A minibinder against a DUF7227 domain-containing protein

A lone tryptophan sat among the arginines and loop residues of the site on the target, a DUF7227 domain-containing protein. Nothing here was measured: all structures and effects on binding were predicted.

Target sequence: MSIFWGKVDRGEVGGNFDTFVKEVEQLPRRQMWRYAQAGDLPGEGDSIDREQMTRLAKANRGRPVIAFTHKPATVENIETLRQARDLGFSVNLSANNVGHADELVKHGLNVVVVLPTEYAREKEETNTEYRARLNSLPKHTPDGNRIAVCPATYTETNCLQCGACAKSGDRSAIIGFPAHGTKKKQVSQMATASG

Starting binder, 91 residues: PSLDEKMLEKMKSFLSQMKSVAKKVRAASPSEYKKLTEDLYHVPYQMSGSFMDYAQADEEPDLELLDQIMNLLKEIIKELNEALKYIKENQ

The two are predicted to dock like this:
Amino acid sequence: MSIFWGKVDRGEVGGNFDTFVKEVEQLPRRQMWRYAQAGDLPGEGDSIDREQMTRLAKANRGRPVIAFTHKPATVENIETLRQARDLGFSVNLSANNVGHADELVKHGLNVVVVLPTEYAREKEETNTEYRARLNSLPKHTPDGNRIAVCPATYTETNCLQCGACAKSGDRSAIIGFPAHGTKKKQVSQMATASG
Amino acid sequence: PSLDEKMLEKMKSFLSQMKSVAKKVRAASPSEYKKLTEDLYHVPYQMSGSFMDYAQADEEPDLELLDQIMNLLKEIIKELNEALKYIKENQ
């Protein structure tokens, strides 16, 4: 477990959520941590529970958090996420492709996007070769929103360890995470084609 | 200086700060450990803001300098982890 991005796994809904919130509140101030991906944000199905999300955001005050959601950008969900952002808990909306990212950025929240495997560094590639390939790939979405490929893709560290996604304020660029691996490569190509 | 050079110098400063706090941890009594733990975490908290700004910049990174920056990140995390381990073992 990376101490730089301390991980607090989300417990079971209900009583275990109360325990989870208390654990977050006990984290040292200024500790960066990552909200666990399993189960997404508190709530049922496509809905984010506003009360629980607000409780979590208040408990987290003073701590940068890396959080992502695939829950849909409904009016209710967006209002809940904006309230959490205003409390310092900035959740990144996860886009499946750059067209989806263009839709999500209109909500005024930070957006990340899964990029096609062509953006991923290949195993045998030097830094110079990789940079040259990246220069041949789009740096903006169709609507002109800037894509910033996560700097950790240039190194051996995990993309989420770089901390760029923990910024609590508005971010002018969409952070891109290239898909990796043969199976992920195939899924990413299908998702890009559907966009 | 380029954006990459500025970020490299910031990372060197963060490493120096981390090493300084880690040295204090090794000289401290357990009664000081709560405060020192907060000091240890303060470094990556400040670093994450700088790294966010760096990640969002329009300028294409110099990949050799980026490599150095990420190696310093690894060293900072290593120093943090070792200091926290020391605190845990000596409480």

Each variant was made from the incumbent, the best binder so far.

The variant with proline 61 to aspartate, in a loop, and leucine 80 to isoleucine, in helix 3, showed a predicted loss in affinity. Neither it nor the starting design could be placed reliably on the target, so no contact explained the loss.

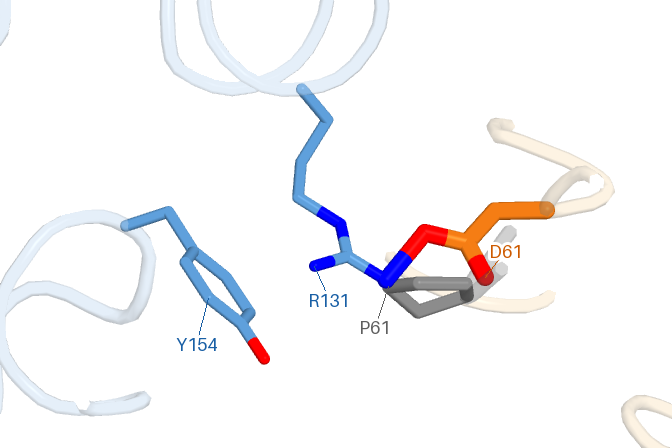
Proline 61 to aspartate, with the old side chain gray, the new one orange, and target Arg131 and Tyr154 blue. Throughout, dashed lines are the polar contacts of just the one model drawn; the text counts only contacts that most of the models share.

With methionine 52 to glutamate, in helix 2, the binder was modelled as likely looser than the incumbent. A flexible hydrophobic side chain became a charged one, but its partners were uncertain in both designs.

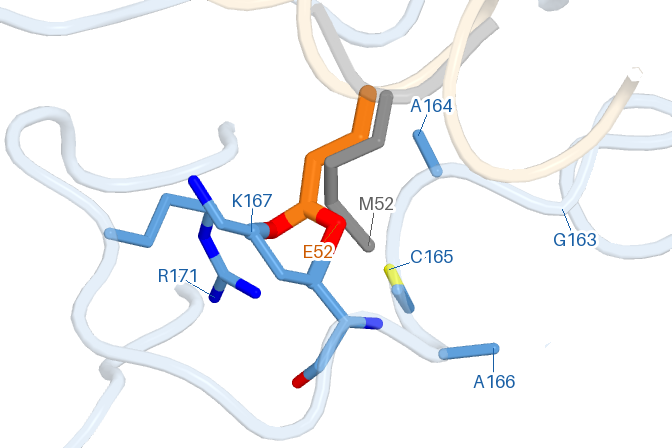
Methionine 52 to glutamate, with target Ala164, Lys167 and Arg171.

Predicted binding after alanine 57 to leucine was tentatively reduced. The added bulk, in the loop between helices 2 and 3, left the binding mode unresolved.

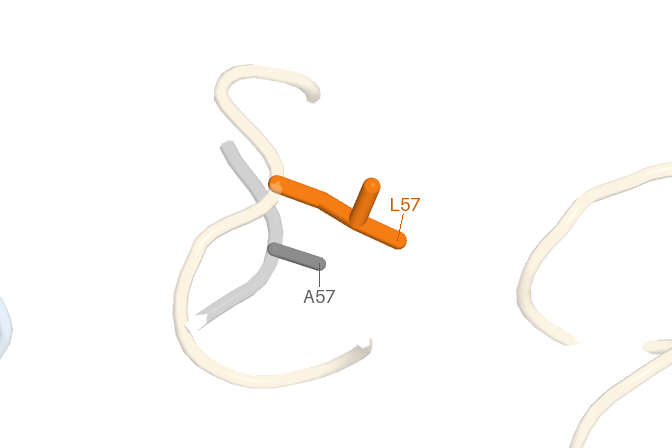
Alanine 57 to leucine, with no target residue near enough to draw.

Once the binder acquired lysine 74 to histidine, the complex was expected to be less stable. Helix 3 gave up a long, positive side chain, though no dependable contacts showed whether that was the cause.

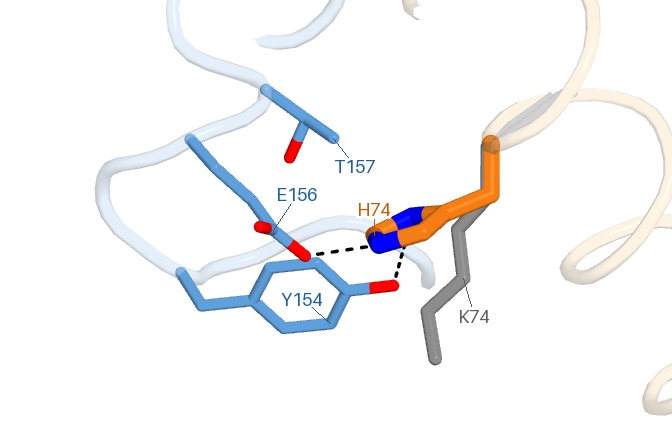
Lysine 74 to histidine, the old binder overlaid on the new pose, with target Tyr154, Glu156 and Thr157.

Tyrosine 45 to aspartate, in helix 2, with isoleucine 77 to methionine, in helix 3, gave a computed loss in affinity. The placement stayed uncertain, and neither the lost ring nor the more flexible methionine could be singled out.

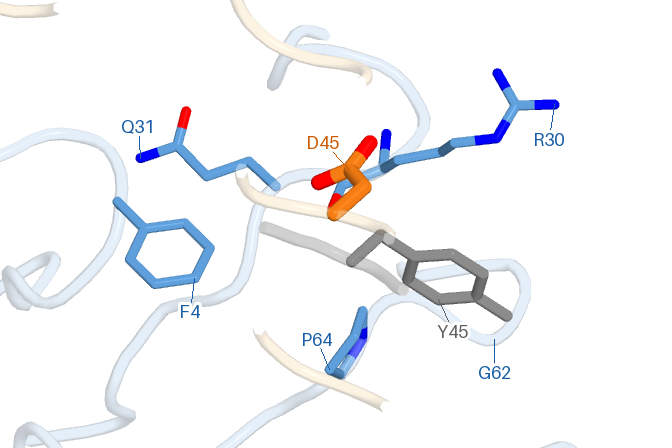
Tyrosine 45 to aspartate, with target Arg30, Gln31 and Pro64.

Phenylalanine 51 to alanine, with leucine 63 to lysine, left a binder predicted to be looser than the incumbent. Helices 2 and 3 each lost hydrophobic surface, but without a credible pose the cause remained open.

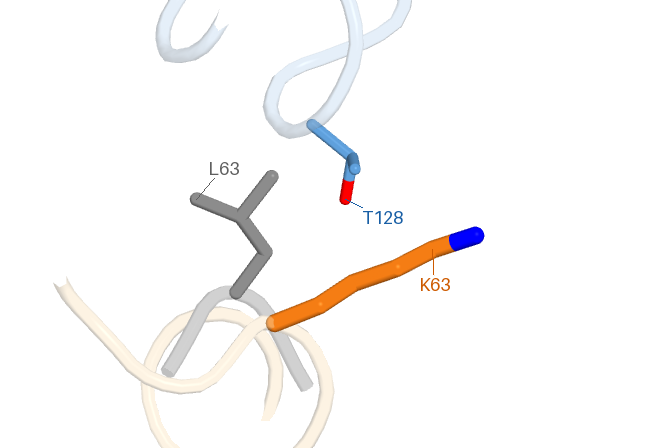
Leucine 63 to lysine, the old binder overlaid on the new pose, with target Thr128.

After leucine 63 to glutamate alone, modelled binding appeared reduced. Both charges had now fared poorly here, perhaps reflecting a preference for leucine, although lysine had not been tested alone and the pose was still unsettled. The starting design remained the incumbent.

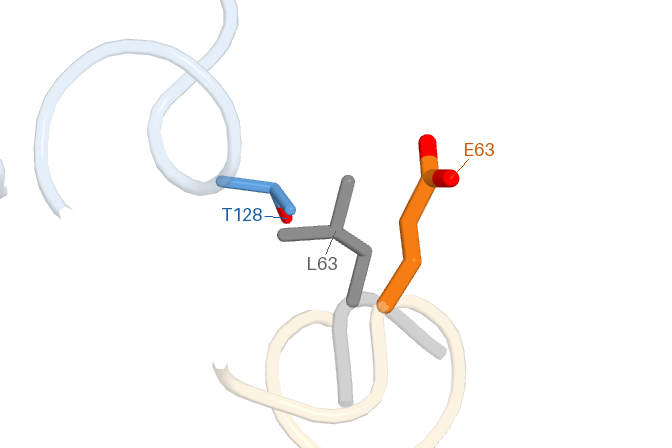
Leucine 63 to glutamate, the old binder overlaid on the new pose, with target Thr128.

With proline 44 to histidine, in helix 2, the complex was expected to be more stable. The binder now took a well-defined position, its His44 resting against target Met32 and hydrogen bonding to the backbone of target Leu160. Proline lacks the amide hydrogen that helices rely on, so the gain may have come from a more regular helix, the new contacts, or both. This variant became the incumbent.

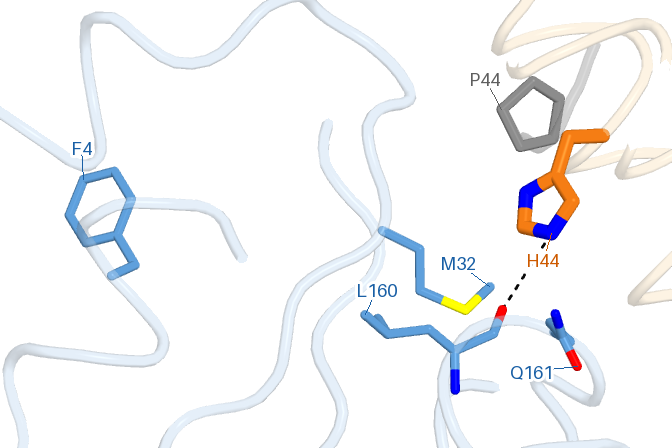
Proline 44 to histidine, with target Phe4, Met32, Leu160 and Gln161.

The variant combining tyrosine 41 to glutamine and leucine 66 to histidine showed a predicted loss in affinity. In helix 2, binder Tyr41 had lain against target Pro28, Arg30 and Gln31, and glutamine no longer reached the proline. In helix 3, binder His66 kept leucine's contact with target Arg131, added a hydrogen bond to it and touched target Tyr154. Losing the tyrosine ring may have outweighed those additions, or histidine may have fitted poorly. Neither substitution was kept.

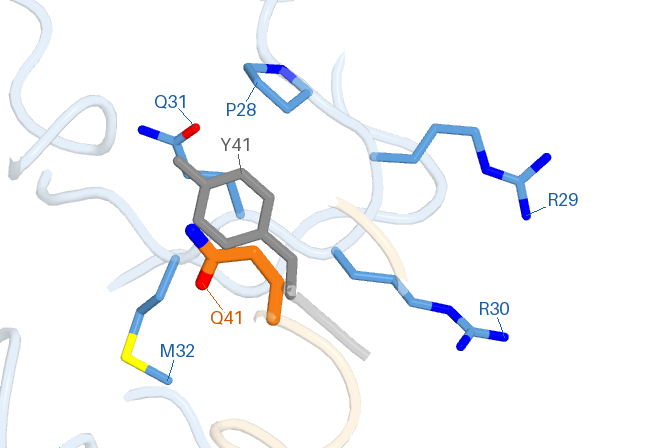
Tyrosine 41 to glutamine, with target Pro28, Arg30 and Gln31.

With leucine 66 to glutamine alone, the binder was modelled as likely far tighter than the incumbent, which it replaced. Leucine had only leaned on target Arg131, whereas glutamine hydrogen bonded to it. The backbone of binder Leu63 also gained a hydrogen bond to that arginine, binder Pro61 met target Asn135, and binder Phe51 shifted from target Cys162 to Thr155. An amide oxygen is a good acceptor for arginine, and this pairing plausibly helped seat the surrounding region.

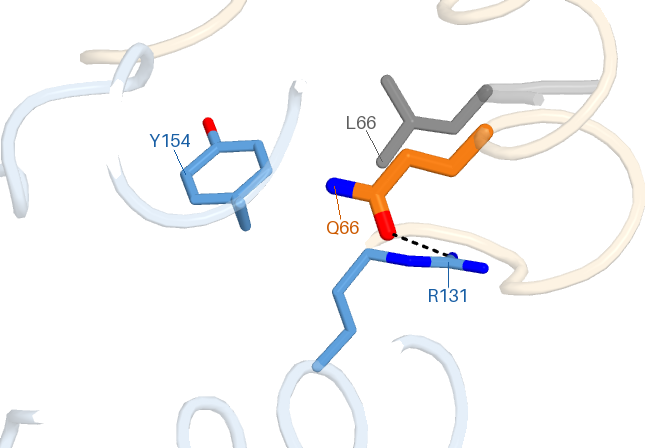
Leucine 66 to glutamine, with target Arg131 and Tyr154.

Predicted binding after serine 48 to glutamate appeared greatly reduced. Binder Ser48, in helix 2, had nestled against target Gly163 and hydrogen bonded to the backbone of target Cys162. With glutamate, the binder could no longer be placed reliably. So close an approach to the target's main chain probably left no room for a long, charged group, and serine stayed.

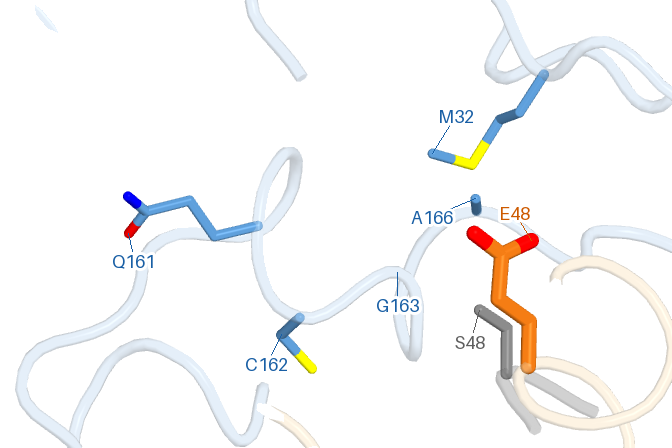
Serine 48 to glutamate, with target Gln161, Cys162 and Gly163.

Given tyrosine 41 to leucine and tyrosine 45 to glutamate, the complex was expected to be about as stable as before. Binder Leu41 kept target Arg30 and Gln31 but traded Pro28 for Phe4, and binder Thr37 also lost that proline. Binder Glu45 touched target Pro64, as tyrosine had, and added a salt bridge to target Arg30. The charge pair may have offset the lost packing, and the incumbent stood.

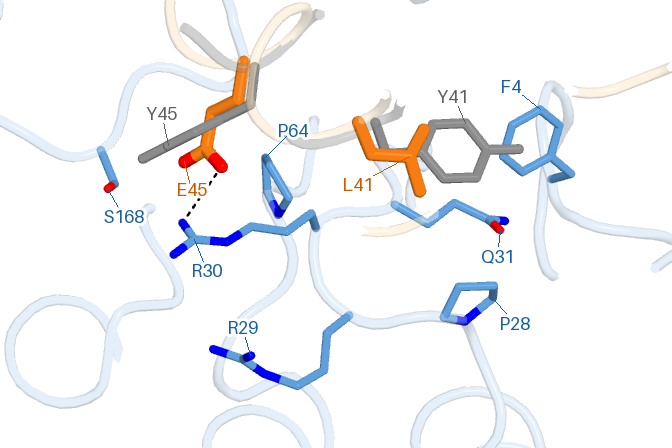
Tyrosine 41 to leucine and tyrosine 45 to glutamate, with target Phe4, Pro28, Arg30 and Pro64.

Histidine 42 to glutamate, with methionine 70 to isoleucine, produced a binder predicted to be tighter than the incumbent. In helix 2, binder Glu42 kept histidine's contact with target Arg30 and added a salt bridge. Nearby, binder Glu38 gained contact with target Pro28 and a hydrogen bond to the backbone of target Arg29, while binder Tyr41 reached target Met1. In helix 3, binder Ile70 retained methionine's contacts with target Arg131 and Thr155 but not Tyr154. The salt bridge was a plausible cause, but neither substitution was tested alone. Both were carried forward.

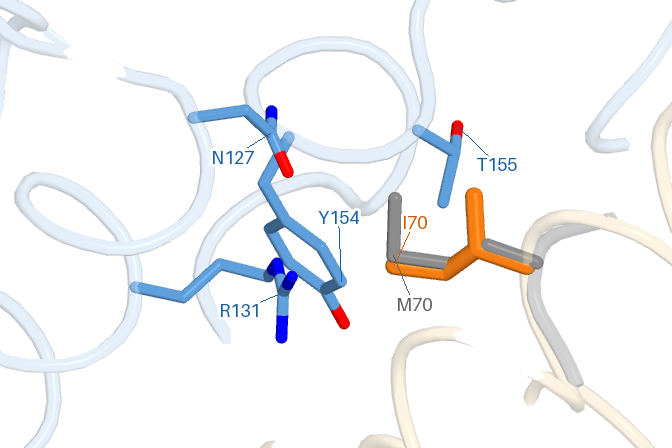
Methionine 70 to isoleucine, with target Arg131, Tyr154 and Thr155.

After alanine 55 to serine and isoleucine 70 to valine, computed binding was tentatively reduced. Position 55, in helix 2, only grazed the target with either residue. The shorter binder Val70 kept target Thr155 but lost Arg131, and the backbone of binder Leu63 lost its hydrogen bond to that arginine. Binder Tyr41 and Ile77 parted from target Met1 and Thr157, respectively, although binder Asp58 gained contact with target Arg146. Thinner packing around target Arg131 may have been responsible, but the serine could not be excluded. Both substitutions were dropped.

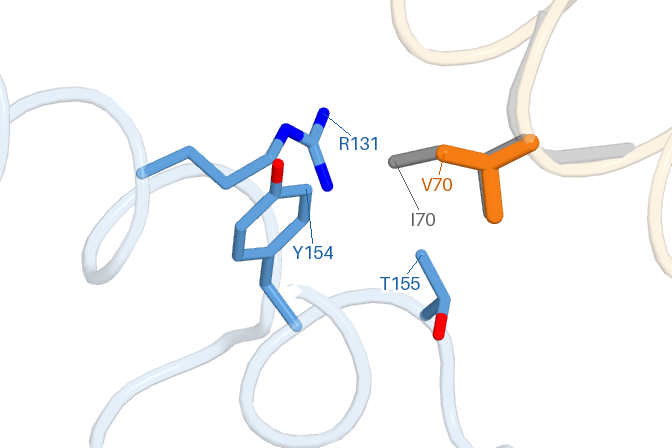
Isoleucine 70 to valine, with target Arg131, Tyr154 and Thr155.

Once the binder acquired glutamine 56 to isoleucine, in helix 2, the complex was expected to be about equally stable. Glutamine had hydrogen bonded to the backbone of target Ser172 and Ala173, while isoleucine instead lay against target Ala148 and Ala173. The binder's main-chain hydrogen bond to target Arg146 survived. Hydrophobic contact apparently compensated for the polar bonds, and the incumbent was retained.

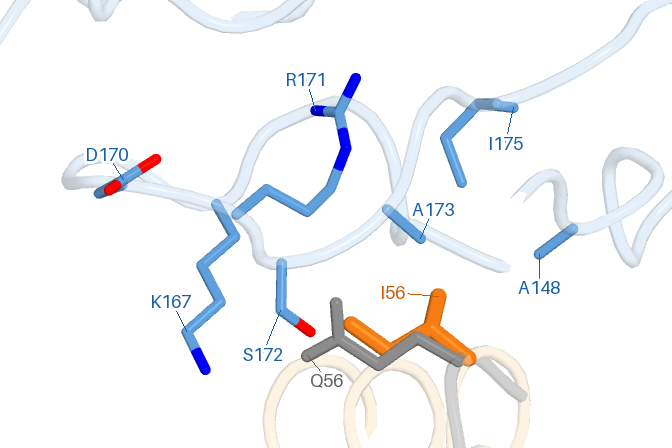
Glutamine 56 to isoleucine, with target Ala148, Ser172 and Ala173.

The variant with aspartate 53 to alanine, in helix 2, and lysine 74 to glutamine, in helix 3, showed essentially no change in predicted affinity. The old residues' salt bridges, to target Lys167 and Glu156 respectively, disappeared. Binder Ala53 found no lasting partner, and binder Met52 and Ile77 lost contact with target Lys167 and Thr157. In exchange, binder Gln74 hydrogen bonded to the backbone of target Thr155, and binder Gln56 to that of target Asp170. These bonds may have compensated, or the bridges may have contributed little. The incumbent stayed.

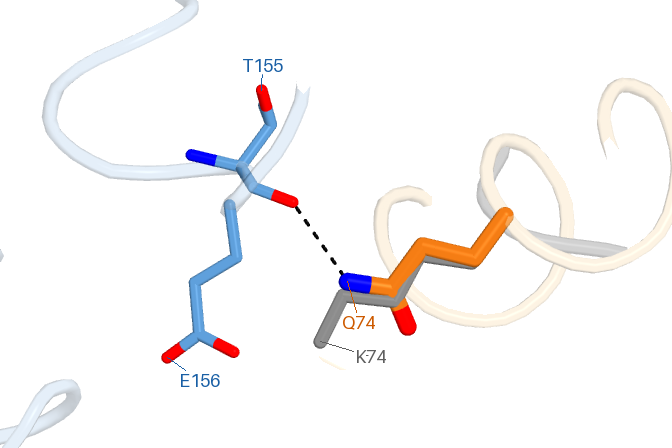
Lysine 74 to glutamine, with target Thr155 and Glu156.

The best design overall carried proline 44 to histidine, leucine 66 to glutamine, histidine 42 to glutamate and methionine 70 to isoleucine. It was predicted to bind far better than the starting design, through a confidently modelled interface.

Final sequence: PSLDEKMLEKMKSFLSQMKSVAKKVRAASPSEYKKLTEDLYEVHYQMSGSFMDYAQADEEPDLELQDQIINLLKEIIKELNEALKYIKENQ

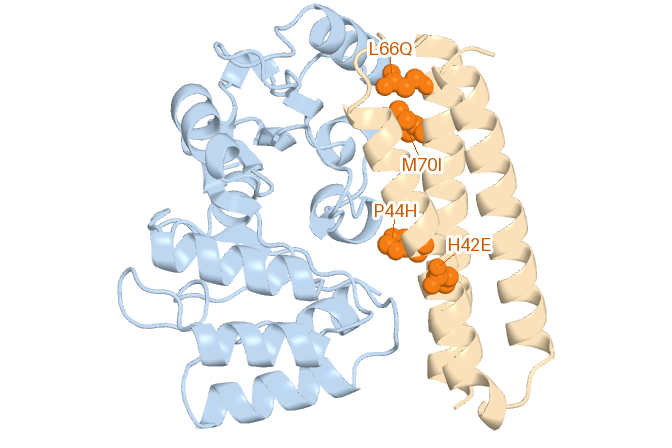
The final complex, with the target pale blue, the binder pale orange, and side chains that differ from the start as orange spheres.

The predictions favored a binder that engaged this target with helices 2 and 3. On helix 2, they preferred histidine to proline at 44, facing target Met32 and the backbone of Leu160, and a small serine at 48, beside target Gly163. Tyrosine at 41 and glutamate at 42 appeared to suit the loop around target Arg30, though that evidence came from paired substitutions. On helix 3, they favored surrounding target Arg131, most clearly with a hydrogen-bonding glutamine at 66, and less certainly with leucine at 63 and isoleucine at 70. Binder Phe51 and Met52 supplied hydrophobic packing in the final model, while 56, and 53 and 74 together, tolerated the substitutions tried. The predictions argued against glutamate at 52 or 63, leucine at 57, histidine at 74 and, most strongly, glutamate at 48.